A tyrosine on one helix of a hemerythrin domain-containing protein from Bacillota sits at the middle of the site considered here. A helical minibinder of 81 residues gathers around its ring and reaches across to a neighbouring target helix. Every structure and every effect on binding described here comes from computation, not measurement.

The target sequence is: MDVLQEIKKEHDEFRTLIKKIEDAKGSQKKELFEELYAKLIGHHESEEHVLFTDVKRKSDEKGKDVVMEMIEEHSLAAYQFSVIQKTAIDNETWDAKFSVLKEVLTHHMDEEESELFKQAKKVLDKEE

The starting binder is: SESERKELKERLLEAQEEVLEEMLEFIEQYDADPYYALLAFPNRTGNDDLRVYFGDFRGMDKEEMKERLNRRLKILRRLRS

A model of the two together, with the target as the first chain:
């Protein structure tokens, strides 16, 4: 299923970018963070409008619950992005706030790749 | 340091859980317009970032709002444990 392979590829790019942000400093760190934000917003919107909608519609109650979990994890990430965006890059709390975002995103991507992909393969054919 | 960053991360997660618990308690007080009650909540706490949480709650009834906030709380608790 080509859409799941593309999502996994994008997740791996996000994992790399998160590591780059952790290692960067100053304006480069801020630029990389804004790159992550821009890419994740598009990624999450595409998932919610296309993949999650189709999986939720075609799934039993368990599959619907998995989709709702993914949506709430997107909301937690959005909140944490907002918090970090209002934090000056040289503020001593910035790195800790980013650690929270990393944990939310890592948890989300891992669960999506296991539980949501499992449901998607079960209820979707070769269609995108 | 790594230890200080890790400790602050844990405190930030705990603080977010506490805010969600307060929001759940707050909306219980309102039967007719729980969304309107939530719009006032950022001002009560001084936390404007909470407006991001409410963006998709318009038109939602109280039970659906509670379900969504409880799911977020459950997720945060798993991340902290």
């Amino acid at each position: 299923m080509d859409v799941l392979q593309e999502i996994k590829k994008e997740h791996d790019e996000f994992r790399t970018l998160i590591k780059k942000i952790e290692d960067a400093k100053g304006s480069q760190k801020k630029e990389l963070f804004e790159e992550l934000y821009a890419k994740l917003i598009g990624h999450h919107e595409s998932e919610e409008h296309v993949l999650f909608t189709d999986v939720k519609r075609k799934s039993d109650e368990k599959g619907k619950d998995v989709v709702m979990e993914m949506i709430e994890e997107h909301s937690l990430a959005a909140y944490q992005f907002s918090v970090i965006q209002k934090t000056a890059i040289d503020n001593e709390t910035w790195d800790a706030k980013f650690s929270v975002l990393k944990e939310v995103l890592t948890h989300h991507m891992d669960e999506e790749e296991s539980e949501l992909f499992k449901q998607a393969k079960k209820v979707l054919d070769k269609e995108e | 340091s790594e230890s200080e960053r890790k400790e602050l991360k844990e405190r930030l997660l705990e603080a977010q859980e506490e805010v969600l618990e307060e929001m759940l308690e707050f909306i219980e007080q309102y039967d007719a317009d729980p969304y309107y009650a939530l719009l006032a909540f950022p001002n009560r706490t001084g936390n404007d970032d909470l407006r991001v949480y409410f963006g998709d709650f318009r038109g939602m009834d109280k039970e659906e709002m509670k379900e969504r906030l409880n799911r977020r709380l459950k997720i945060l608790r798993r991340l902290r444990s």

Binder helix 3 covers that tyrosine, the target's Y79. Helix 1 lies along target A96 to E103, and helix 4 faces an acidic stretch around target E72. Swaps are always in the binder, and the residues they touch belong to the target.

The first variant combines K9->S and L12->Y in helix 1 with I75->H in helix 4. K9 touches S99 and V100 and forms a salt bridge with E103, L12 rests on A96, K97 and V100, and I75 lies against E69, E72, E73 and L76. Predicted binding is much weaker. The binder moves, with S9 by the target's N-terminus, Y12 hydrogen bonding to E10 and H43, and H75 lacking a steady partner. Changing both helices together probably undermines the original fit.

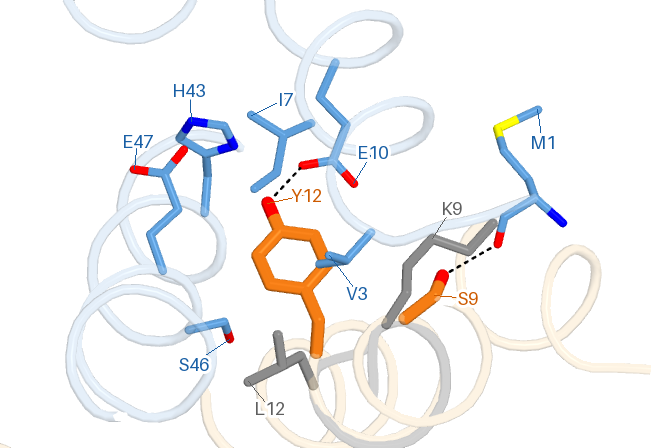
L12->Y and K9->S, with the old binder laid onto the new pose, old side chains gray, new ones orange, and target residues including V3, E10 and H43 blue. Only one of the repeated predictions is pictured each time, with dashes for its possible hydrogen bonds; only those that persist from model to model count as bonds in the text.

Again from the starting design, R5->K alters a helix 1 residue touching D95 and A96, while L76->R alters a helix 4 residue touching the target's own L76. The variant ranks far lower. K5 reaches only A96, and R76 keeps its contact. Placing a charge against a leucine may be costly, as may losing the touch on D95.

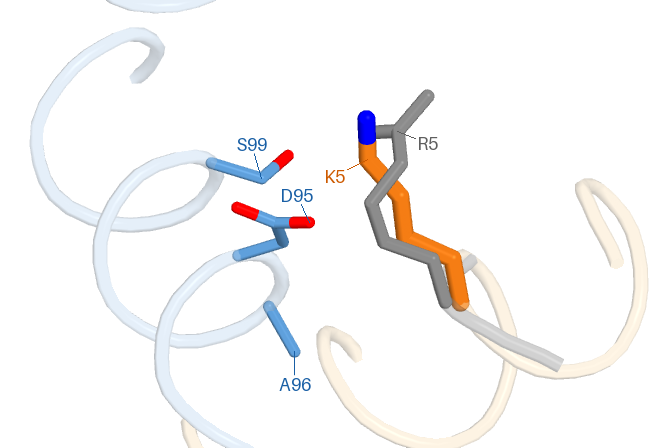
R5->K beside target D95, A96 and S99.

Next come L8->Q, at a helix 1 contact with T93 and A96, K9->M, at the salt bridge to E103, and R68->K, at a helix 4 salt bridge to E72. Predicted affinity increases, and this becomes the best design so far. Q8 keeps A96, K68 keeps its bridge, and M9 lies across S99, V100 and E103. Position 9 apparently can do without a charge, though no single swap can take the credit.

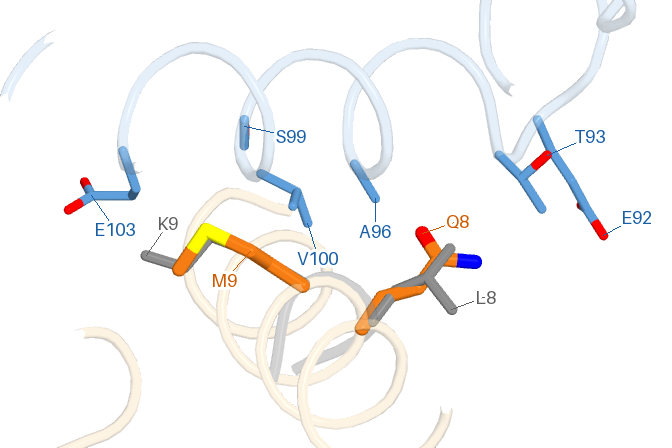
K9->M and L8->Q near target T93, A96, S99, V100 and E103.

On this new background, R5->F, L13->V and R71->A are tried together. R5 now bridges to D95, L13 in helix 1 touches V100, and R71 in helix 4 bridges to D65 while contacting M68 and E72. The swaps are predicted to destabilize the complex severely. No reliable binding arrangement emerges, so any reason is tentative, but they remove charge pairs and shorten side chains at both ends of the site.

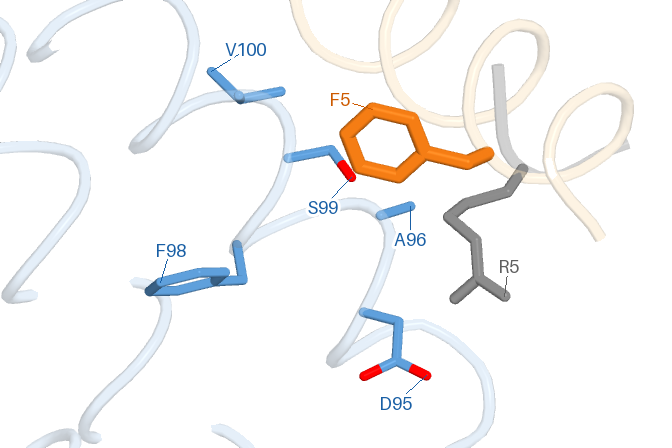
R5->F near target D95, A96 and S99, with the variant laid onto the earlier design's pose.

At the start of helix 3, D48->E accompanies D49->P. D48 only grazes K86, whereas D49 touches Y79 and V83, hydrogen bonds to S82 and pairs with K86. Predicted binding is far weaker, and the binder again cannot be placed with confidence. Proline has no polar side chain to offer S82, which may contribute.

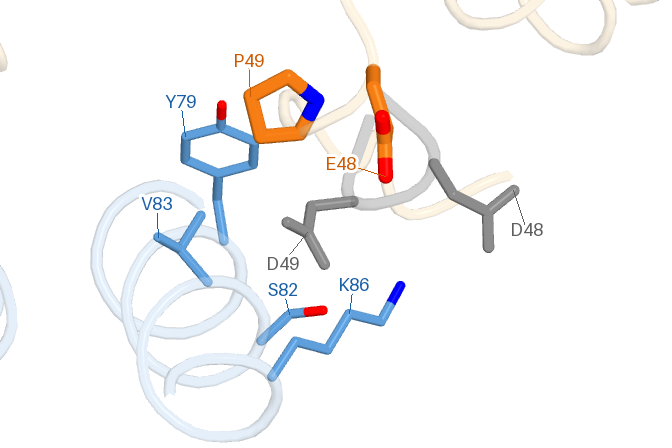
D49->P and D48->E near target Y79, S82, V83 and K86, with the variant laid onto the earlier design's pose.

Q16->L changes the helix 1 contact with Y79, and R78->F replaces a helix 4 salt bridge to E69. Predicted affinity decreases sharply. L16 still meets Y79, but F78 hardly reaches E69, and binder R5 loses D95 and A96. A shift of helix 1 may be responsible, or an oily ring may be ill suited to an acidic neighbourhood.

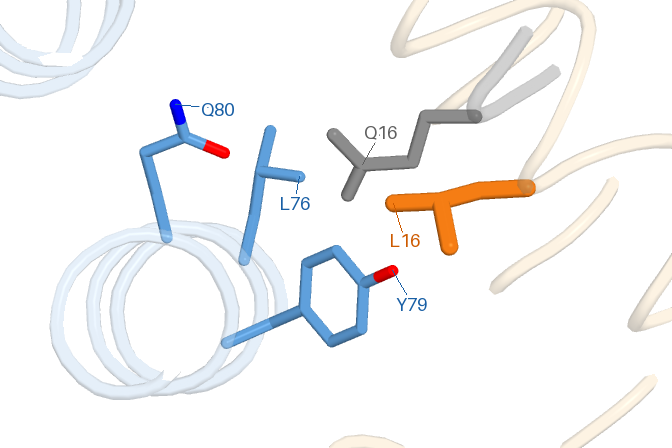
Q16->L beside target L76, Y79 and Q80.

Another variant pairs D49->S, at the residue bonded to S82 and K86, with R71->I, at the residue bridging to D65. The pair is predicted to stabilize the complex and is carried forward. Both salt bridges disappear, but S49 keeps the hydrogen bond to S82 and adds one to the backbone of V83, while I71 rests on E72. A small polar group plausibly fits closely here, although the two swaps are not separated.

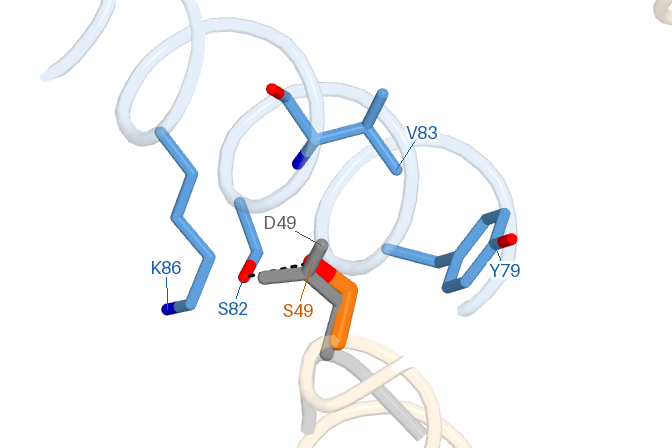
D49->S among target Y79, S82, V83 and K86.

Q16->L, at the contact with Y79, is then combined with V52->E and I75->T. V52 in helix 3 touches A78 and S82, and I75 spans E69, E72, E73 and L76. The variant ranks lower than the best design so far. L16 keeps Y79, but E52 retains only S82, T75 retains only E72, and binder R5 and Q8 pull away from A96. Lost nonpolar packing is a likely cost.

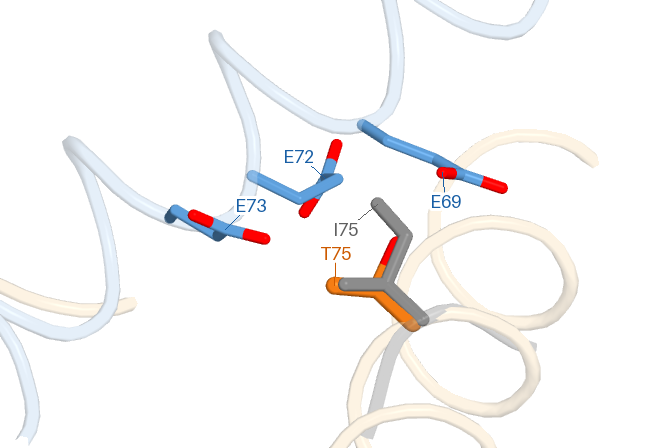
I75->T near target E69, E72 and E73, with the old binder laid onto the new pose.

S49->P and V52->E both fall in helix 3, where S49 bonds to S82 and V83 and V52 covers A78 and S82. Predicted binding is weaker. E52 gains a hydrogen bond to S82 and a salt bridge to K86, yet P49 touches only Y79, and the binder's loop residue N47 loses its hydrogen bond to that tyrosine. The new polar contacts seem not to repay those lost.

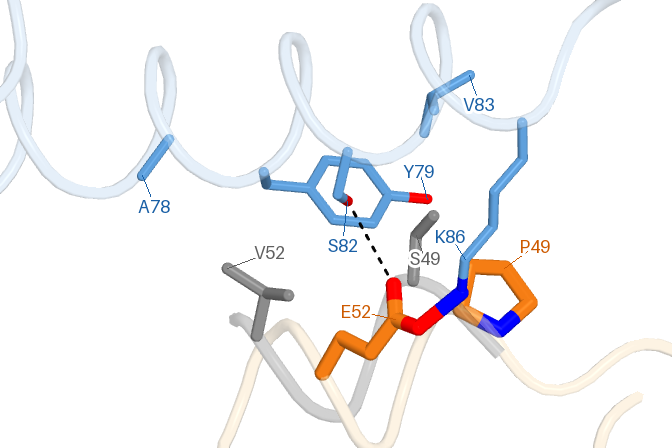
S49->P and V52->E beside target A78, Y79, S82, V83 and K86.

S49->P is also tried with I75->T, altering the hydrogen bonds to S82 and V83 along with the broad helix 4 contact around E72. Predicted affinity drops steeply. P49 touches Y79, S82, V83 and K86 but bonds to none of them, and T75 keeps only E73 and L76. Mere contact at position 49 appears a poor substitute for hydrogen bonding, though the smaller residue at 75 may share the blame.

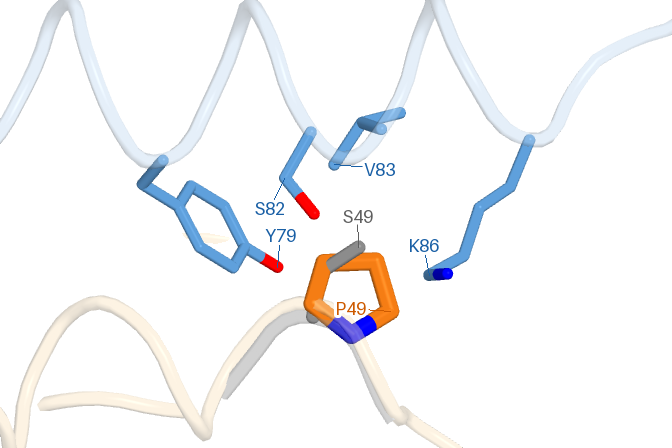
S49->P against target Y79, S82, V83 and K86.

The next variant joins S49->P, at the same hydrogen bonding position, to Y53->I, where a helix 3 ring lies over S75, L76 and Y79. It ranks far lower. P49 merely brushes K86, I53 keeps only Y79, and binder V52 leaves A78. Helix 3 seems to lose much of its hold.

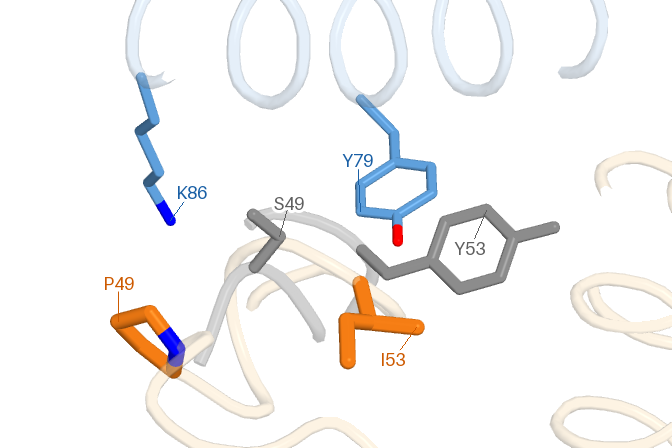
S49->P and Y53->I near target Y79 and K86, with the old binder laid onto the new pose.

R5->W, L13->F and Y53->W introduce large aromatic groups. R5 currently touches D95, A96 and S99, L13 touches V100, and Y53 covers S75, L76 and Y79. These swaps are predicted to destabilize the complex. All those contacts survive, F13 adds E103, and W53 bonds to the backbone of S75. Binder M9 does lose E103, but the contacts offer no clear explanation.

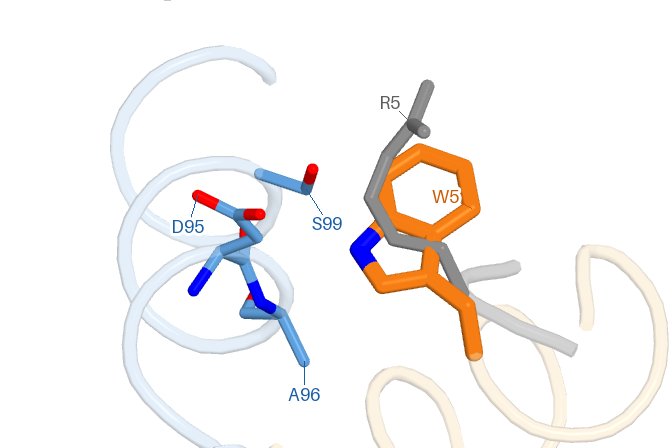
R5->W beside target D95, A96 and S99.

Histidine enters through M9->H and R78->H. M9 lies on S99, V100 and E103, while R78 now forms salt bridges with E69 and E111. Predicted binding is stronger, making this the best design so far. H9 preserves the packing and adds hydrogen bonds to S99 and E103, whereas H78 gives up its bridges and only skims H107. A ring that both packs and bonds at position 9 is the likelier source of the gain, but it is not tested alone.

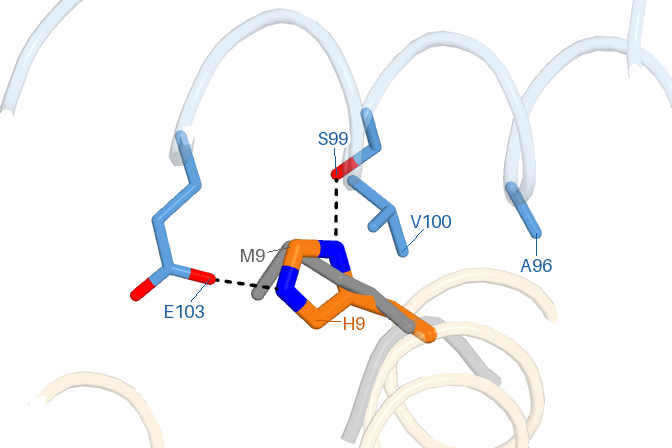
M9->H among target A96, S99, V100 and E103.

With both histidines in place, S49->P and Y53->I return, replacing the bonds to S82 and V83 and the ring over S75, L76 and Y79. Predicted affinity decreases greatly. Each new residue touches only Y79, and binder N47 loses its hydrogen bond there. The histidines evidently cannot make up for a loosened helix 3.

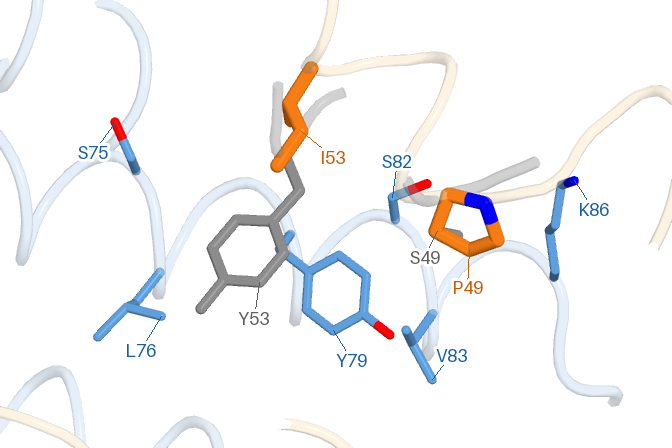
S49->P and Y53->I near target S75, L76, Y79, S82 and V83.

H9->T replaces the residue bonded to S99 and E103, and R72->Q replaces a helix 4 residue that bridges to target E72, bonds to S75 and touches L76. The result ranks far lower. T9 keeps S99 and V100 as neighbours but loses E103, while Q72 keeps its partners with a hydrogen bond in place of the salt bridge. Both shorter reach and lost charge could matter.

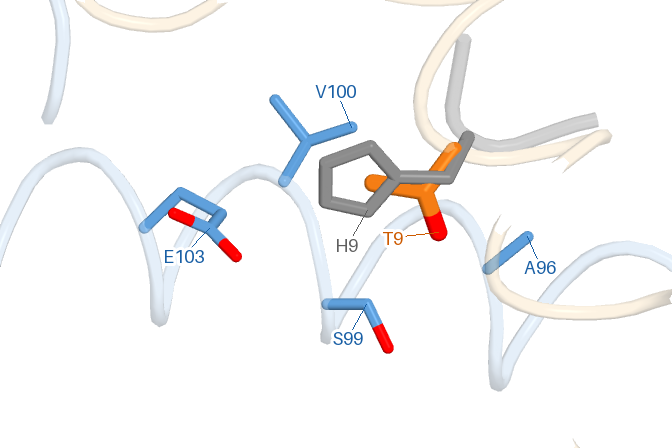
H9->T beside target A96, S99, V100 and E103.

R5->L, H9->R and H78->K follow. R5 touches D95 and A96 and now bonds to S99, H9 bonds to S99 and E103, and H78 is at the fringe of H107. Predicted binding is weaker. K78 restores bridges to E69 and E111, but L5 only packs, and R9 bonds to S99 alone. The hydrogen bonds of helix 1 may be worth more than charge pairs at the edge.

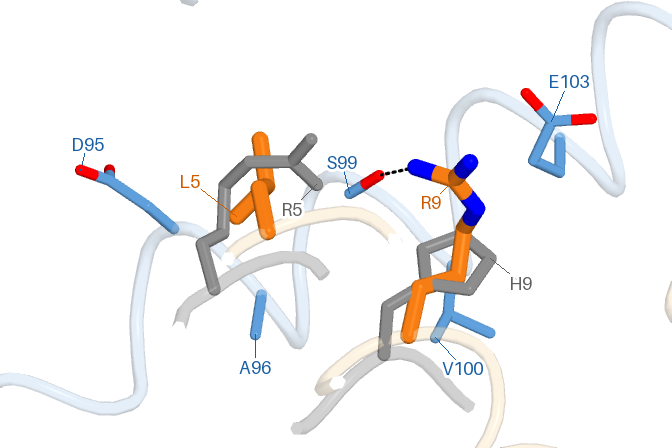
H9->R and R5->L near target D95, A96, S99, V100 and E103.

L13->V shortens the contact with V100, D56->K reverses a helix 3 charge lying near the like-charged E72, and I75->R replaces the side chain spanning E69, E72, E73 and L76. The combination is predicted to destabilize the complex heavily, and no dependable arrangement is found. Although the added positive charges look complementary, losing the packing of L13 or I75 may outweigh them.

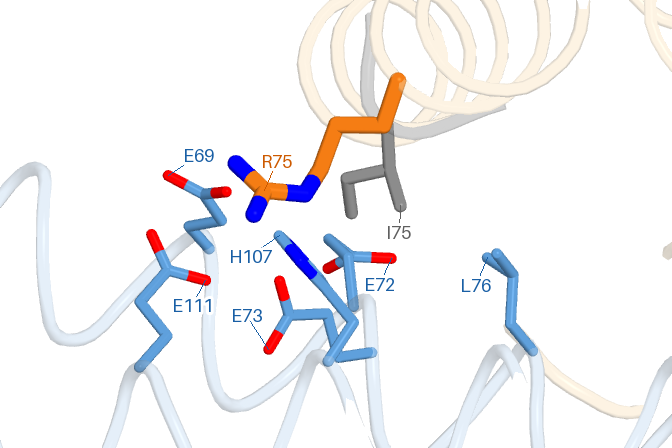
I75->R near target E69, E72, E73 and L76, with the variant laid onto the earlier design's pose.

H9->T, at the residue bonded to S99 and E103, is paired with V52->E, at the contact with A78 and S82. Predicted affinity falls a long way. T9 finds a hydrogen bond to the backbone of A96 but misses E103, and E52 loses A78. Threonine again looks too short, and glutamate seems a poor cover for alanine.

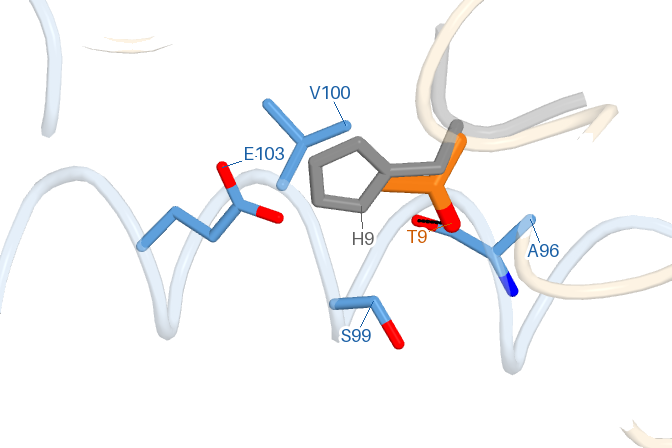
H9->T near target A96, S99, V100 and E103.

The best design overall is therefore the one that introduced the two histidines. Relative to the start it carries L8->Q, K9->H, D49->S, R68->K, R71->I and R78->H. It ranks far higher than the starting binder, and its interface is predicted with confidence.

Its sequence is: SESERKEQHERLLEAQEEVLEEMLEFIEQYDADPYYALLAFPNRTGNDSLRVYFGDFRGMDKEEMKEKLNIRLKILRHLRS

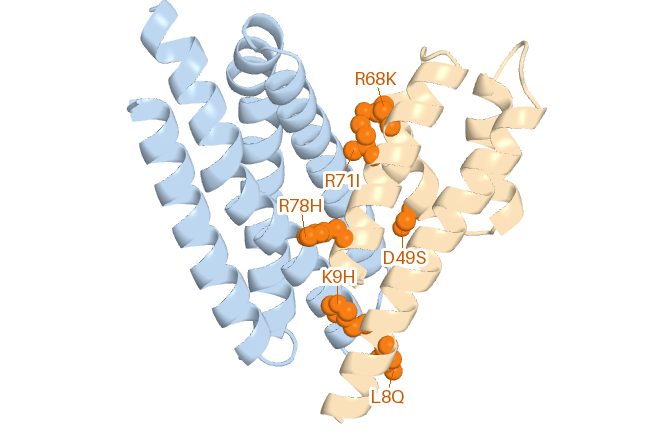
The whole final complex, with the target pale blue, the binder pale orange and side chains that differ from the start as orange spheres.

The predictions favor a binder that surrounds target Y79, with a hydrogen bond from N47 and packing from Q16, L50 and an aromatic Y53. Nearby, they favor a small polar S49 for target S82 and V83, and a nonpolar V52 over target A78. Along helix 1, they favor leucines at 12 and 13 against target V100, arginine at 5 near target D95, and a residue at 9 that reaches target E103, with histidine in the best design. Helix 4 appears best served by I75 for packing and by K68 and R72 for pairing with target E72.

Because swaps were made in groups, these preferences remain inferences. The predictions argue against proline at 49, glutamate at 52, short side chains at 9 and polar replacements at 75. They also give little reason to collect salt bridges for their own sake, since each step forward gave up charge pairs while keeping most of the packing.